# Reshaping a nanobody against KAI2

The starting design is a 116-residue nanobody with no reliably modelled position on its target, the probable esterase KAI2 from Pentapetalae. Every structure and effect described here comes from a computer model of the interface, not from measurement.

Target sequence: MGIVEEAHNVKILGSGEQTVVLAHGFGTDQSVWKHLVPHLVDDYKIILFDNMGAGTTNPDYFDFERYSSLEGYAYDVIAILEDLKIPGCIYVGHSVSAMIGVTASIARPDLFTKLVTVSASP

Starting nanobody: EVQLVESGGGLVQAGGSLGLSCSASGLDLDLYLFGWYRQAPGKQREFVARIAFLGVTDYADTVKGRFTISRDNAKNTVYLQMNSLKPEDTAVYYCSSTDVFGNEYWGQGTLVTVSS

Co-folded model of the target and the binder:
């Protein structure tokens, strides 16, 4: 497990040819997806992670300068995908994470097959 | 157009509590950083508290444990709860925001006076 994976508490679940990344939003962590995962795990490879600053991440890694724009979060997602050697994913973003996904996909359109926006609590 | 309007300032006795509100219009709170700053007469403006895009908070050492920043997306409002107030907390309090492009927006301020 790489440093990026450990720092973001990355979890890999399920199996399948397509990869789904589930990105939590404001004030939460990856556990918000607990009710959705059982519906996906038989058909997809699922990537869960905590954005930097979520309560389960090491607070020493949070840098207000890096995370003063969405680019810092977006580059972290790209780094996770590269570390896991995932060539493309369906990215599901809750609230602000939808815009993080847009930012990431502009930087690396090859890595994001589809972007899905979730406004309501999962 | 982004507009920030602070409210809730007033006179309070030392040891008391006061809640400030910052109503935001023309923006989606999810896409902005928010902060509170204050300026006492004759002093430089100083940082009080900030809340990041995903909810991480940071505080000046002088207010840690006494002040809490929060936000309510449904009401489009950012808050500063101030407890255990001291005369040194007397200042004009300003709400600020920063968008994803780095542009800064400021309110007009609300006066907090803490008496002995």

Residues are numbered sequentially along each chain, not by an antibody scheme. Each swap is made in the template, meaning the best binder so far.

## Trial 1: p.Asp30Leu and p.Gly55Ser

What happens when CDR1 loses a charge and CDR2 gains a hydroxyl? Neither original residue has dependable target contacts.

Prediction: The pair is disfavored by the calculation. The pose remains uncertain, and neither swap can be blamed alone. The template stays.

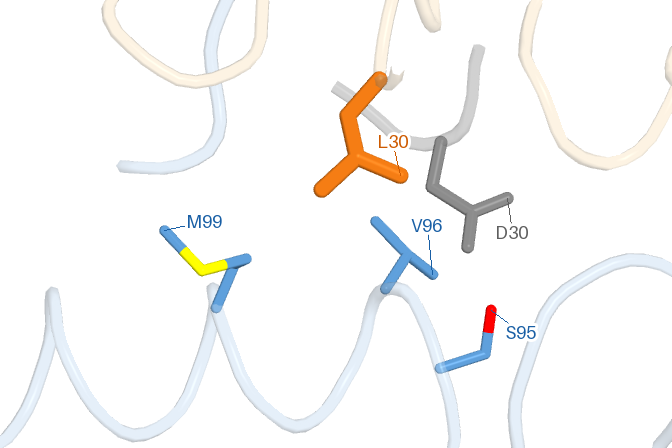
Swap p.Asp30Leu, with the old side chain gray, the new one orange, and target Ser95, Val96 and Met99 blue. Dashes in these pictures mark polar contacts in a single prediction; the text counts only contacts that most of the models share.

## Trial 2: p.Gly55Tyr

How does an aromatic ring fare in place of binder Gly55, whose partners are unknown?

Prediction: Binding is predicted to weaken, so glycine stays. There is still no reliable pose to explain why.

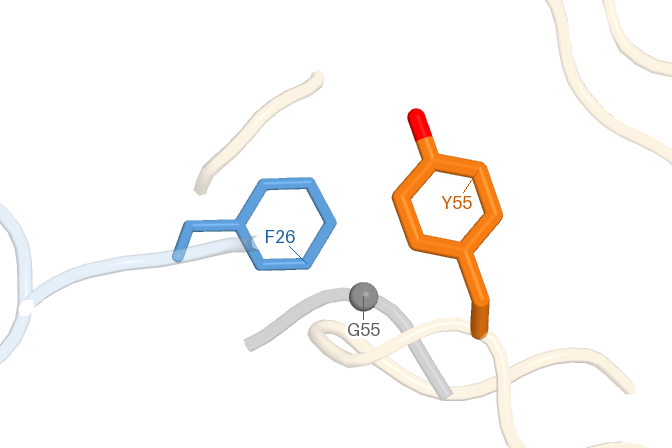
Swap p.Gly55Tyr beside target Phe26.

## Trial 3: p.Val100Thr

Binder Val100, in CDR3, also has no assignable contacts. Does a similarly shaped but more polar residue matter?

Prediction: Predicted affinity is essentially unchanged. Threonine finds no consistent partner on the target, and the template keeps valine.

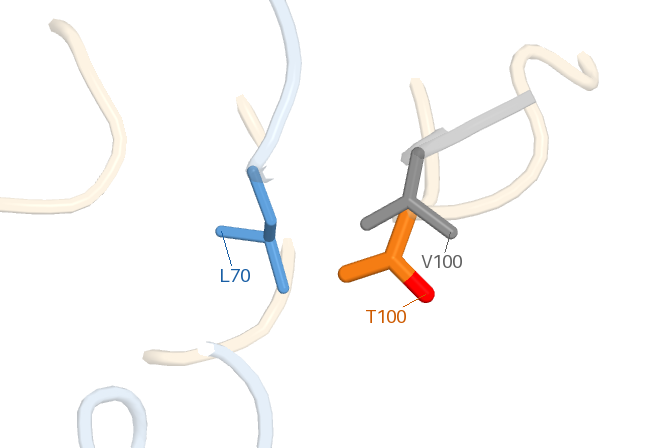
Swap p.Val100Thr with target Leu70.

## Trial 4: p.Val56Gly

What comes of removing the side chain of binder Val56, a CDR2 residue with no settled place on the target?

Prediction: Predicted affinity increases greatly, and this becomes the template. The nanobody now has a defined pose, with its Gly56 grazing target Gly53, Phe62 and Phe64. Less bulk or greater backbone freedom may let the loop settle.

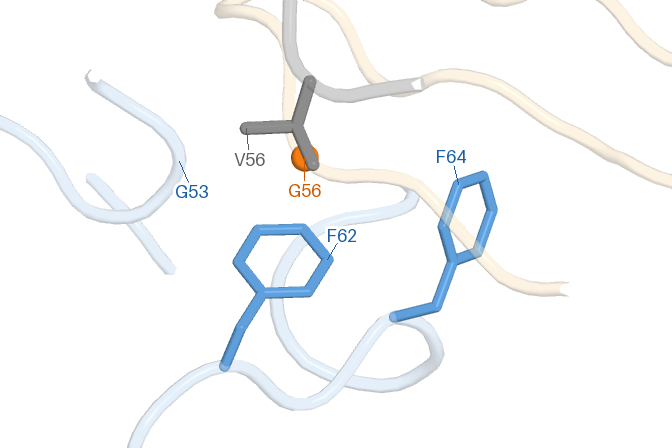
Swap p.Val56Gly near target Gly53, Phe62 and Phe64.

## Trial 5: p.Gly56Leu

Binder Gly56 only brushes target Gly53, Phe62 and Phe64. What does a hydrophobic side chain do here?

Prediction: The calculation disfavors it, and glycine remains. Leucine rests against all three and target Tyr67, but that extra contact may come at the expense of the loop's fit.

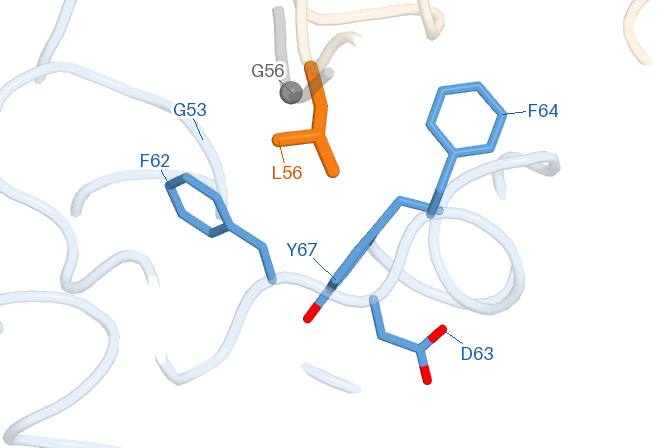
Swap p.Gly56Leu among target Gly53, Phe62, Phe64 and Tyr67.

## Trial 6: p.Asp30Asn

In CDR1, binder Asp30 hydrogen-bonds to target Ser95. How does its neutral counterpart compare?

Prediction: Predicted affinity decreases, so aspartate stays. Asparagine lacks the bond and merely skims target Phe26, Ser95 and Val96. The carboxylate is plausibly the better acceptor in this pose.

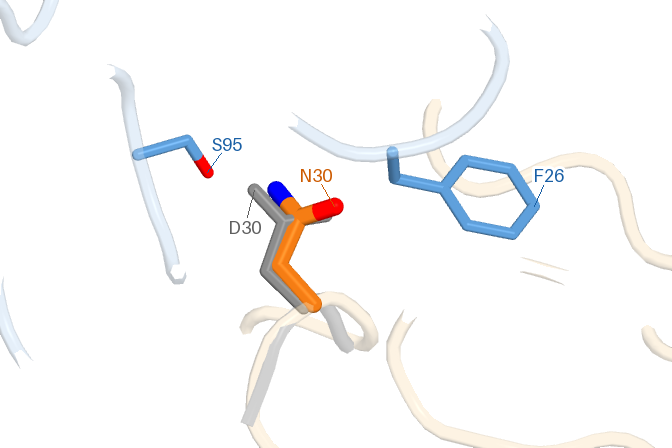
Swap p.Asp30Asn beside target Phe26 and Ser95.

## Trial 7: p.Arg50Leu

Binder Arg50, in CDR2, lies against target Phe64. What if a shorter, uncharged side chain meets that ring?

Prediction: The swap is predicted to weaken binding and is dropped. Leucine still meets target Phe64, but binder Leu33 and Ala52 lose their packing against it. Its branched shape may disturb these neighbours.

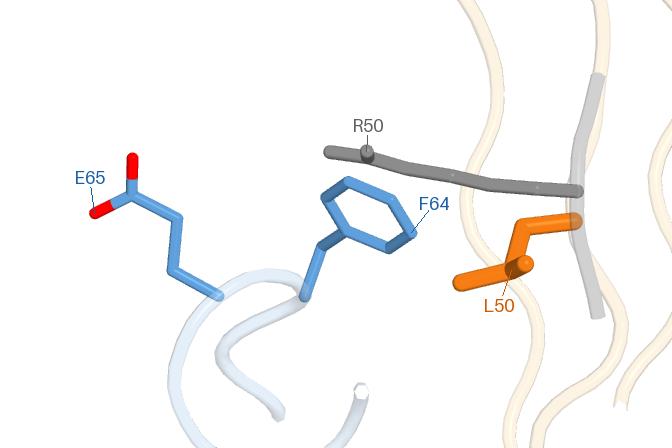
Swap p.Arg50Leu with target Phe64 and Glu65.

## Trial 8: p.Arg50Gly

And what if binder Arg50, resting on target Phe64, loses its side chain altogether?

Prediction: This is favored by the calculation and becomes the template. Gly50 hardly reaches target Phe64, but binder framework residue Phe47 now packs there. Binder Leu54 gains a backbone-to-backbone hydrogen bond with target Gly27 and contact with target Ile100, while binder Asp30 loses its bond to target Ser95. Clearing space probably lets the nanobody reseat.

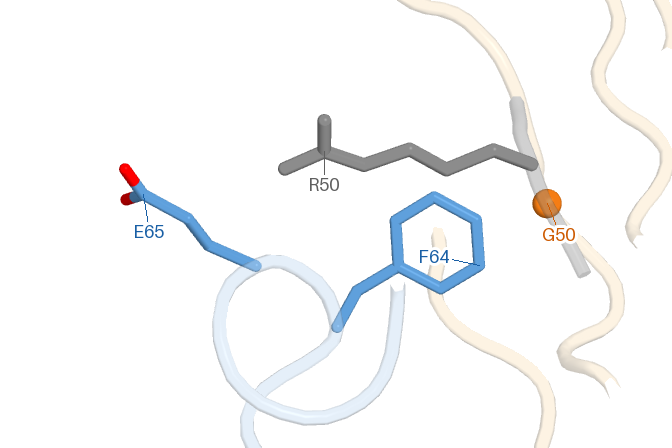
Swap p.Arg50Gly with target Phe64 and Glu65.

## Trial 9: p.Gly56Phe

Binder Gly56 now lightly touches target Gly53 and Phe62. How does a phenyl ring fare there?

Prediction: Predicted affinity decreases sharply, and the template stands. The ring contacts target His24, Gly27, Gly53, Ala54 and Phe62, and binder Asp58 gains a hydrogen bond to the backbone of target Phe64. However, binder Leu31 loses its packing with target Val96, suggesting that bulk here shifts the wider interface.

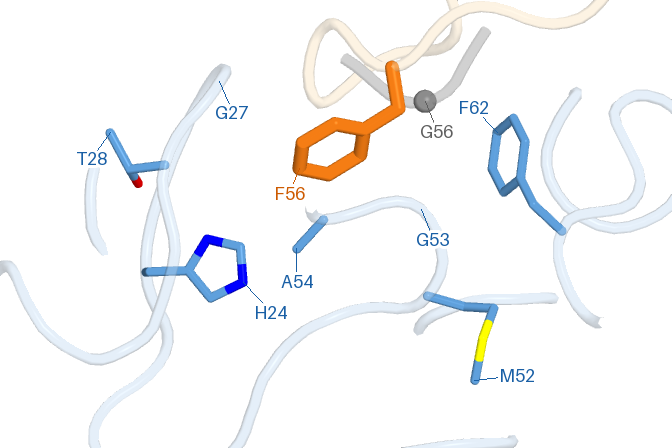
Swap p.Gly56Phe among target His24, Gly27, Gly53, Ala54 and Phe62.

## Trial 10: p.Gly55Ser

Binder Gly55 just grazes target Phe26. What does serine do without an accompanying swap?

Prediction: It is strongly disfavored by the calculation and is not kept. The pose becomes uncertain, so contacts offer no explanation. The loop may need a backbone conformation that glycine adopts most easily.

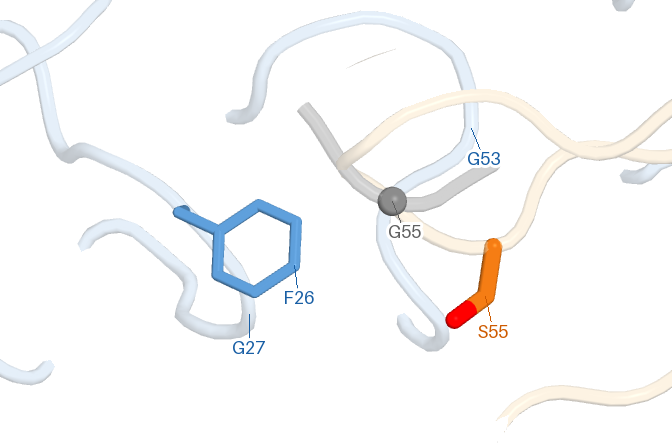
Swap p.Gly55Ser near target Phe26, Gly27 and Gly53.

## Trial 11: p.Leu54Tyr

Binder Leu54, in CDR2, nestles among target Gly25, Asn51, Tyr73, Val96 and Ile100, its backbone bonded to target Gly27. What does this pocket make of tyrosine?

Prediction: Binding is predicted to weaken greatly, so leucine stays. Tyrosine adds packing with target His24 and Phe26 and hydrogen bonds to target Asn51 and Ser97, and further contacts form elsewhere. Yet the bond to target Gly27 disappears, and binder Phe53 comes away from target Ser68. The larger, more polar ring may displace the loop.

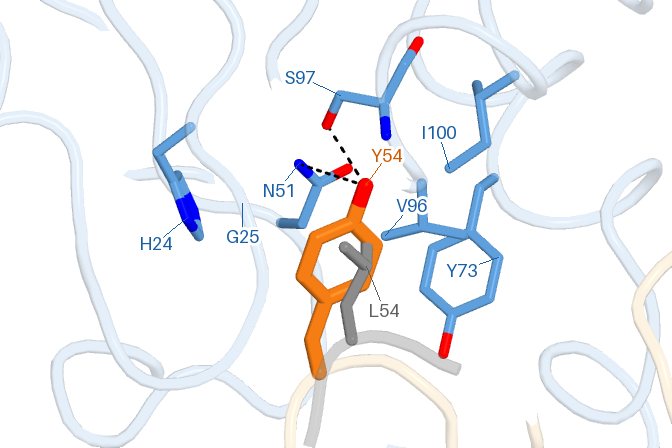
Swap p.Leu54Tyr among target His24, Asn51, Tyr73, Val96 and Ser97.

## Trial 12: p.Leu54Lys and p.Asp58Phe

Binder Leu54 fills that same pocket, while Asp58, also in CDR2, leans on target Phe64. What if the first gains a charge and the second turns aromatic?

Prediction: The calculation heavily disfavors the pair, and neither is kept. No dependable pose remains. Burying lysine's charge could be costly, but the two effects cannot be separated.

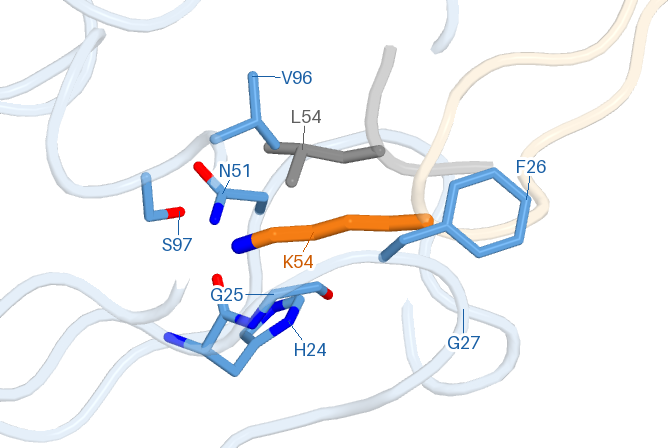
Swap p.Leu54Lys laid onto the earlier design's pose, near target Gly25, Gly27, Asn51 and Val96.

## Trial 13: p.Phe53Ile

In CDR2, binder Phe53 spans target Ser68, Ser69, Leu70, Tyr73 and Val96. How does a smaller hydrophobic residue compare?

Prediction: Predicted affinity decreases steeply, leaving the template unchanged. Of those partners, isoleucine keeps only Val96. Binder Leu54 also trades its links to target Gly27 and Ile100 for others to target Phe26 and Tyr73. The broad ring seems both to cover this patch and to position its neighbour.

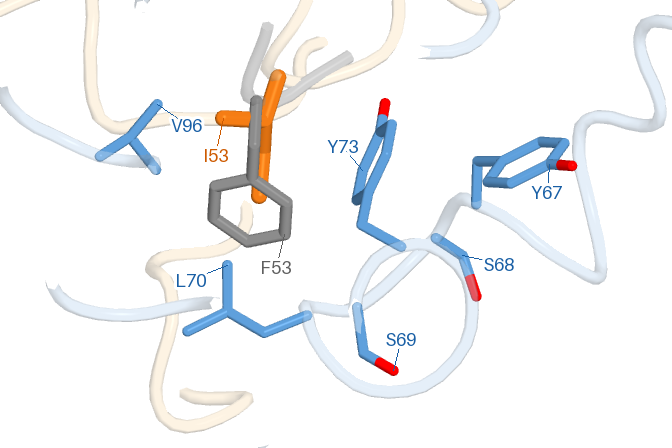
Swap p.Phe53Ile among target Ser68, Ser69, Leu70, Tyr73 and Val96.

## Trial 14: p.Gly56Tyr

What does a hydroxyl-bearing ring do in place of binder Gly56, which skims target Gly53 and Phe62?

Prediction: The swap is predicted to weaken binding and is set aside. Tyrosine presses on both residues, but binder Ala52 loses its packing with target Phe64. Again, a side chain here appears to unsettle the loop.

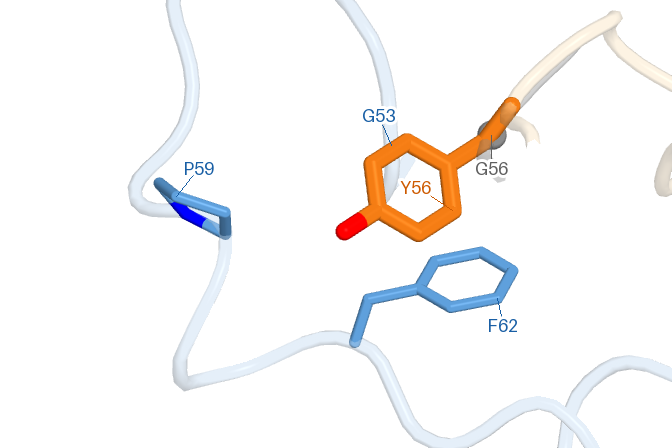
Swap p.Gly56Tyr near target Gly53, Pro59 and Phe62.

## Trial 15: p.Gly55Ile

Binder Gly55 makes only glancing contact with target Phe26. What if it offers that ring a hydrophobic partner?

Prediction: Predicted affinity decreases greatly, and glycine stays. As with serine, the nanobody can no longer be placed reliably, consistent with tight space or a backbone that needs glycine.

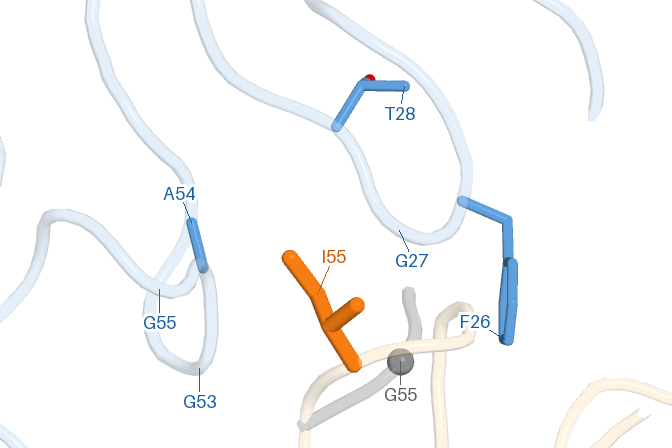
Swap p.Gly55Ile laid onto the earlier design's pose, near target Phe26, Gly27 and Gly53.

## Trial 16: p.Ile51Ser and p.Leu54Ile

Binder Ile51, in CDR2, rests on target Phe26, while binder Leu54 occupies the pocket between target Gly25, Asn51, Tyr73, Val96 and Ile100. What follows from shrinking the first and moving the branch of the second?

Prediction: The pair is predicted to strengthen binding and becomes the template. Ser51 only brushes target Phe26 and Phe64. Ile54 gives up target Val96 and Ile100, keeps the other partners and the bond to target Gly27, and adds a hydrogen bond from its backbone to target Tyr73. Binder Asp30 now meets target Phe26, and binder Phe101 meets target Met99. The loops may fit better together, though neither swap earns the credit alone.

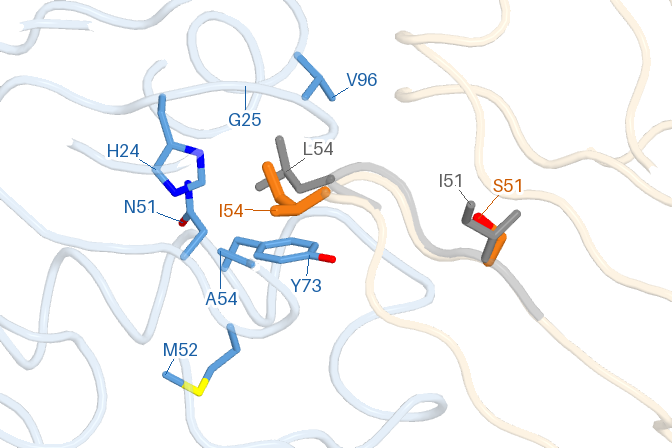
Swaps p.Leu54Ile and p.Ile51Ser with target Gly25, Asn51, Tyr73 and Val96.

## The final design

The best design comes from trial 16 and carries p.Arg50Gly, p.Ile51Ser, p.Leu54Ile and p.Val56Gly, all in CDR2. The calculation strongly favors it over the start and models its interface with confidence.

Final nanobody: EVQLVESGGGLVQAGGSLGLSCSASGLDLDLYLFGWYRQAPGKQREFVAGSAFIGGTDYADTVKGRFTISRDNAKNTVYLQMNSLKPEDTAVYYCSSTDVFGNEYWGQGTLVTVSS

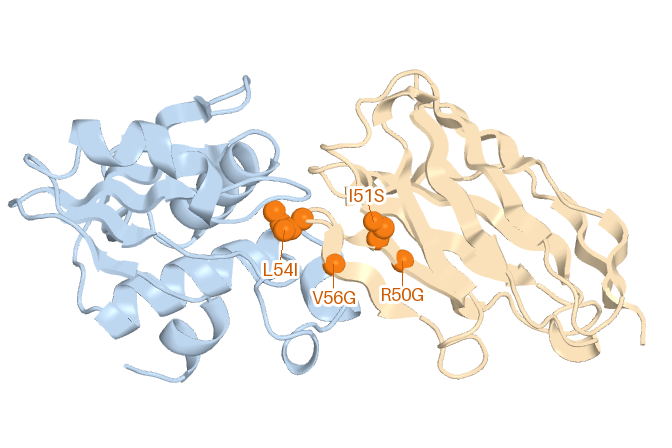
The final complex, with the target pale blue, the binder pale orange and side chains that differ from the start as orange spheres.

## What KAI2 wants from a binder

The predictions favor a hydrophobic pair in CDR2. At binder position 53, an aromatic ring covers the target patch around Leu70, Tyr73 and Val96. At 54, leucine or isoleucine fits the pocket while its backbone bonds to target Gly27.

Around this pair, binder Leu33, Phe47, Ala52 and Asp58 surround target Phe64, and binder Asp30 and Arg71 meet target Phe26. Binder Leu31 covers target Val96, while binder Val100 and Phe101 reach target Met99. Most of these supporting positions are untested, though aspartate is preferred to asparagine at 30, and threonine is tolerated at 100 in the starting design.

The predictions also favor room, with glycine at binder positions 50, 55 and 56. They argue against side chains at 55 or 56, leucine at 50, isoleucine at 53, and tyrosine or possibly a charge at 54. Extra contacts alone are a poor guide here, since several bulky swaps touch more of the target yet lower predicted affinity.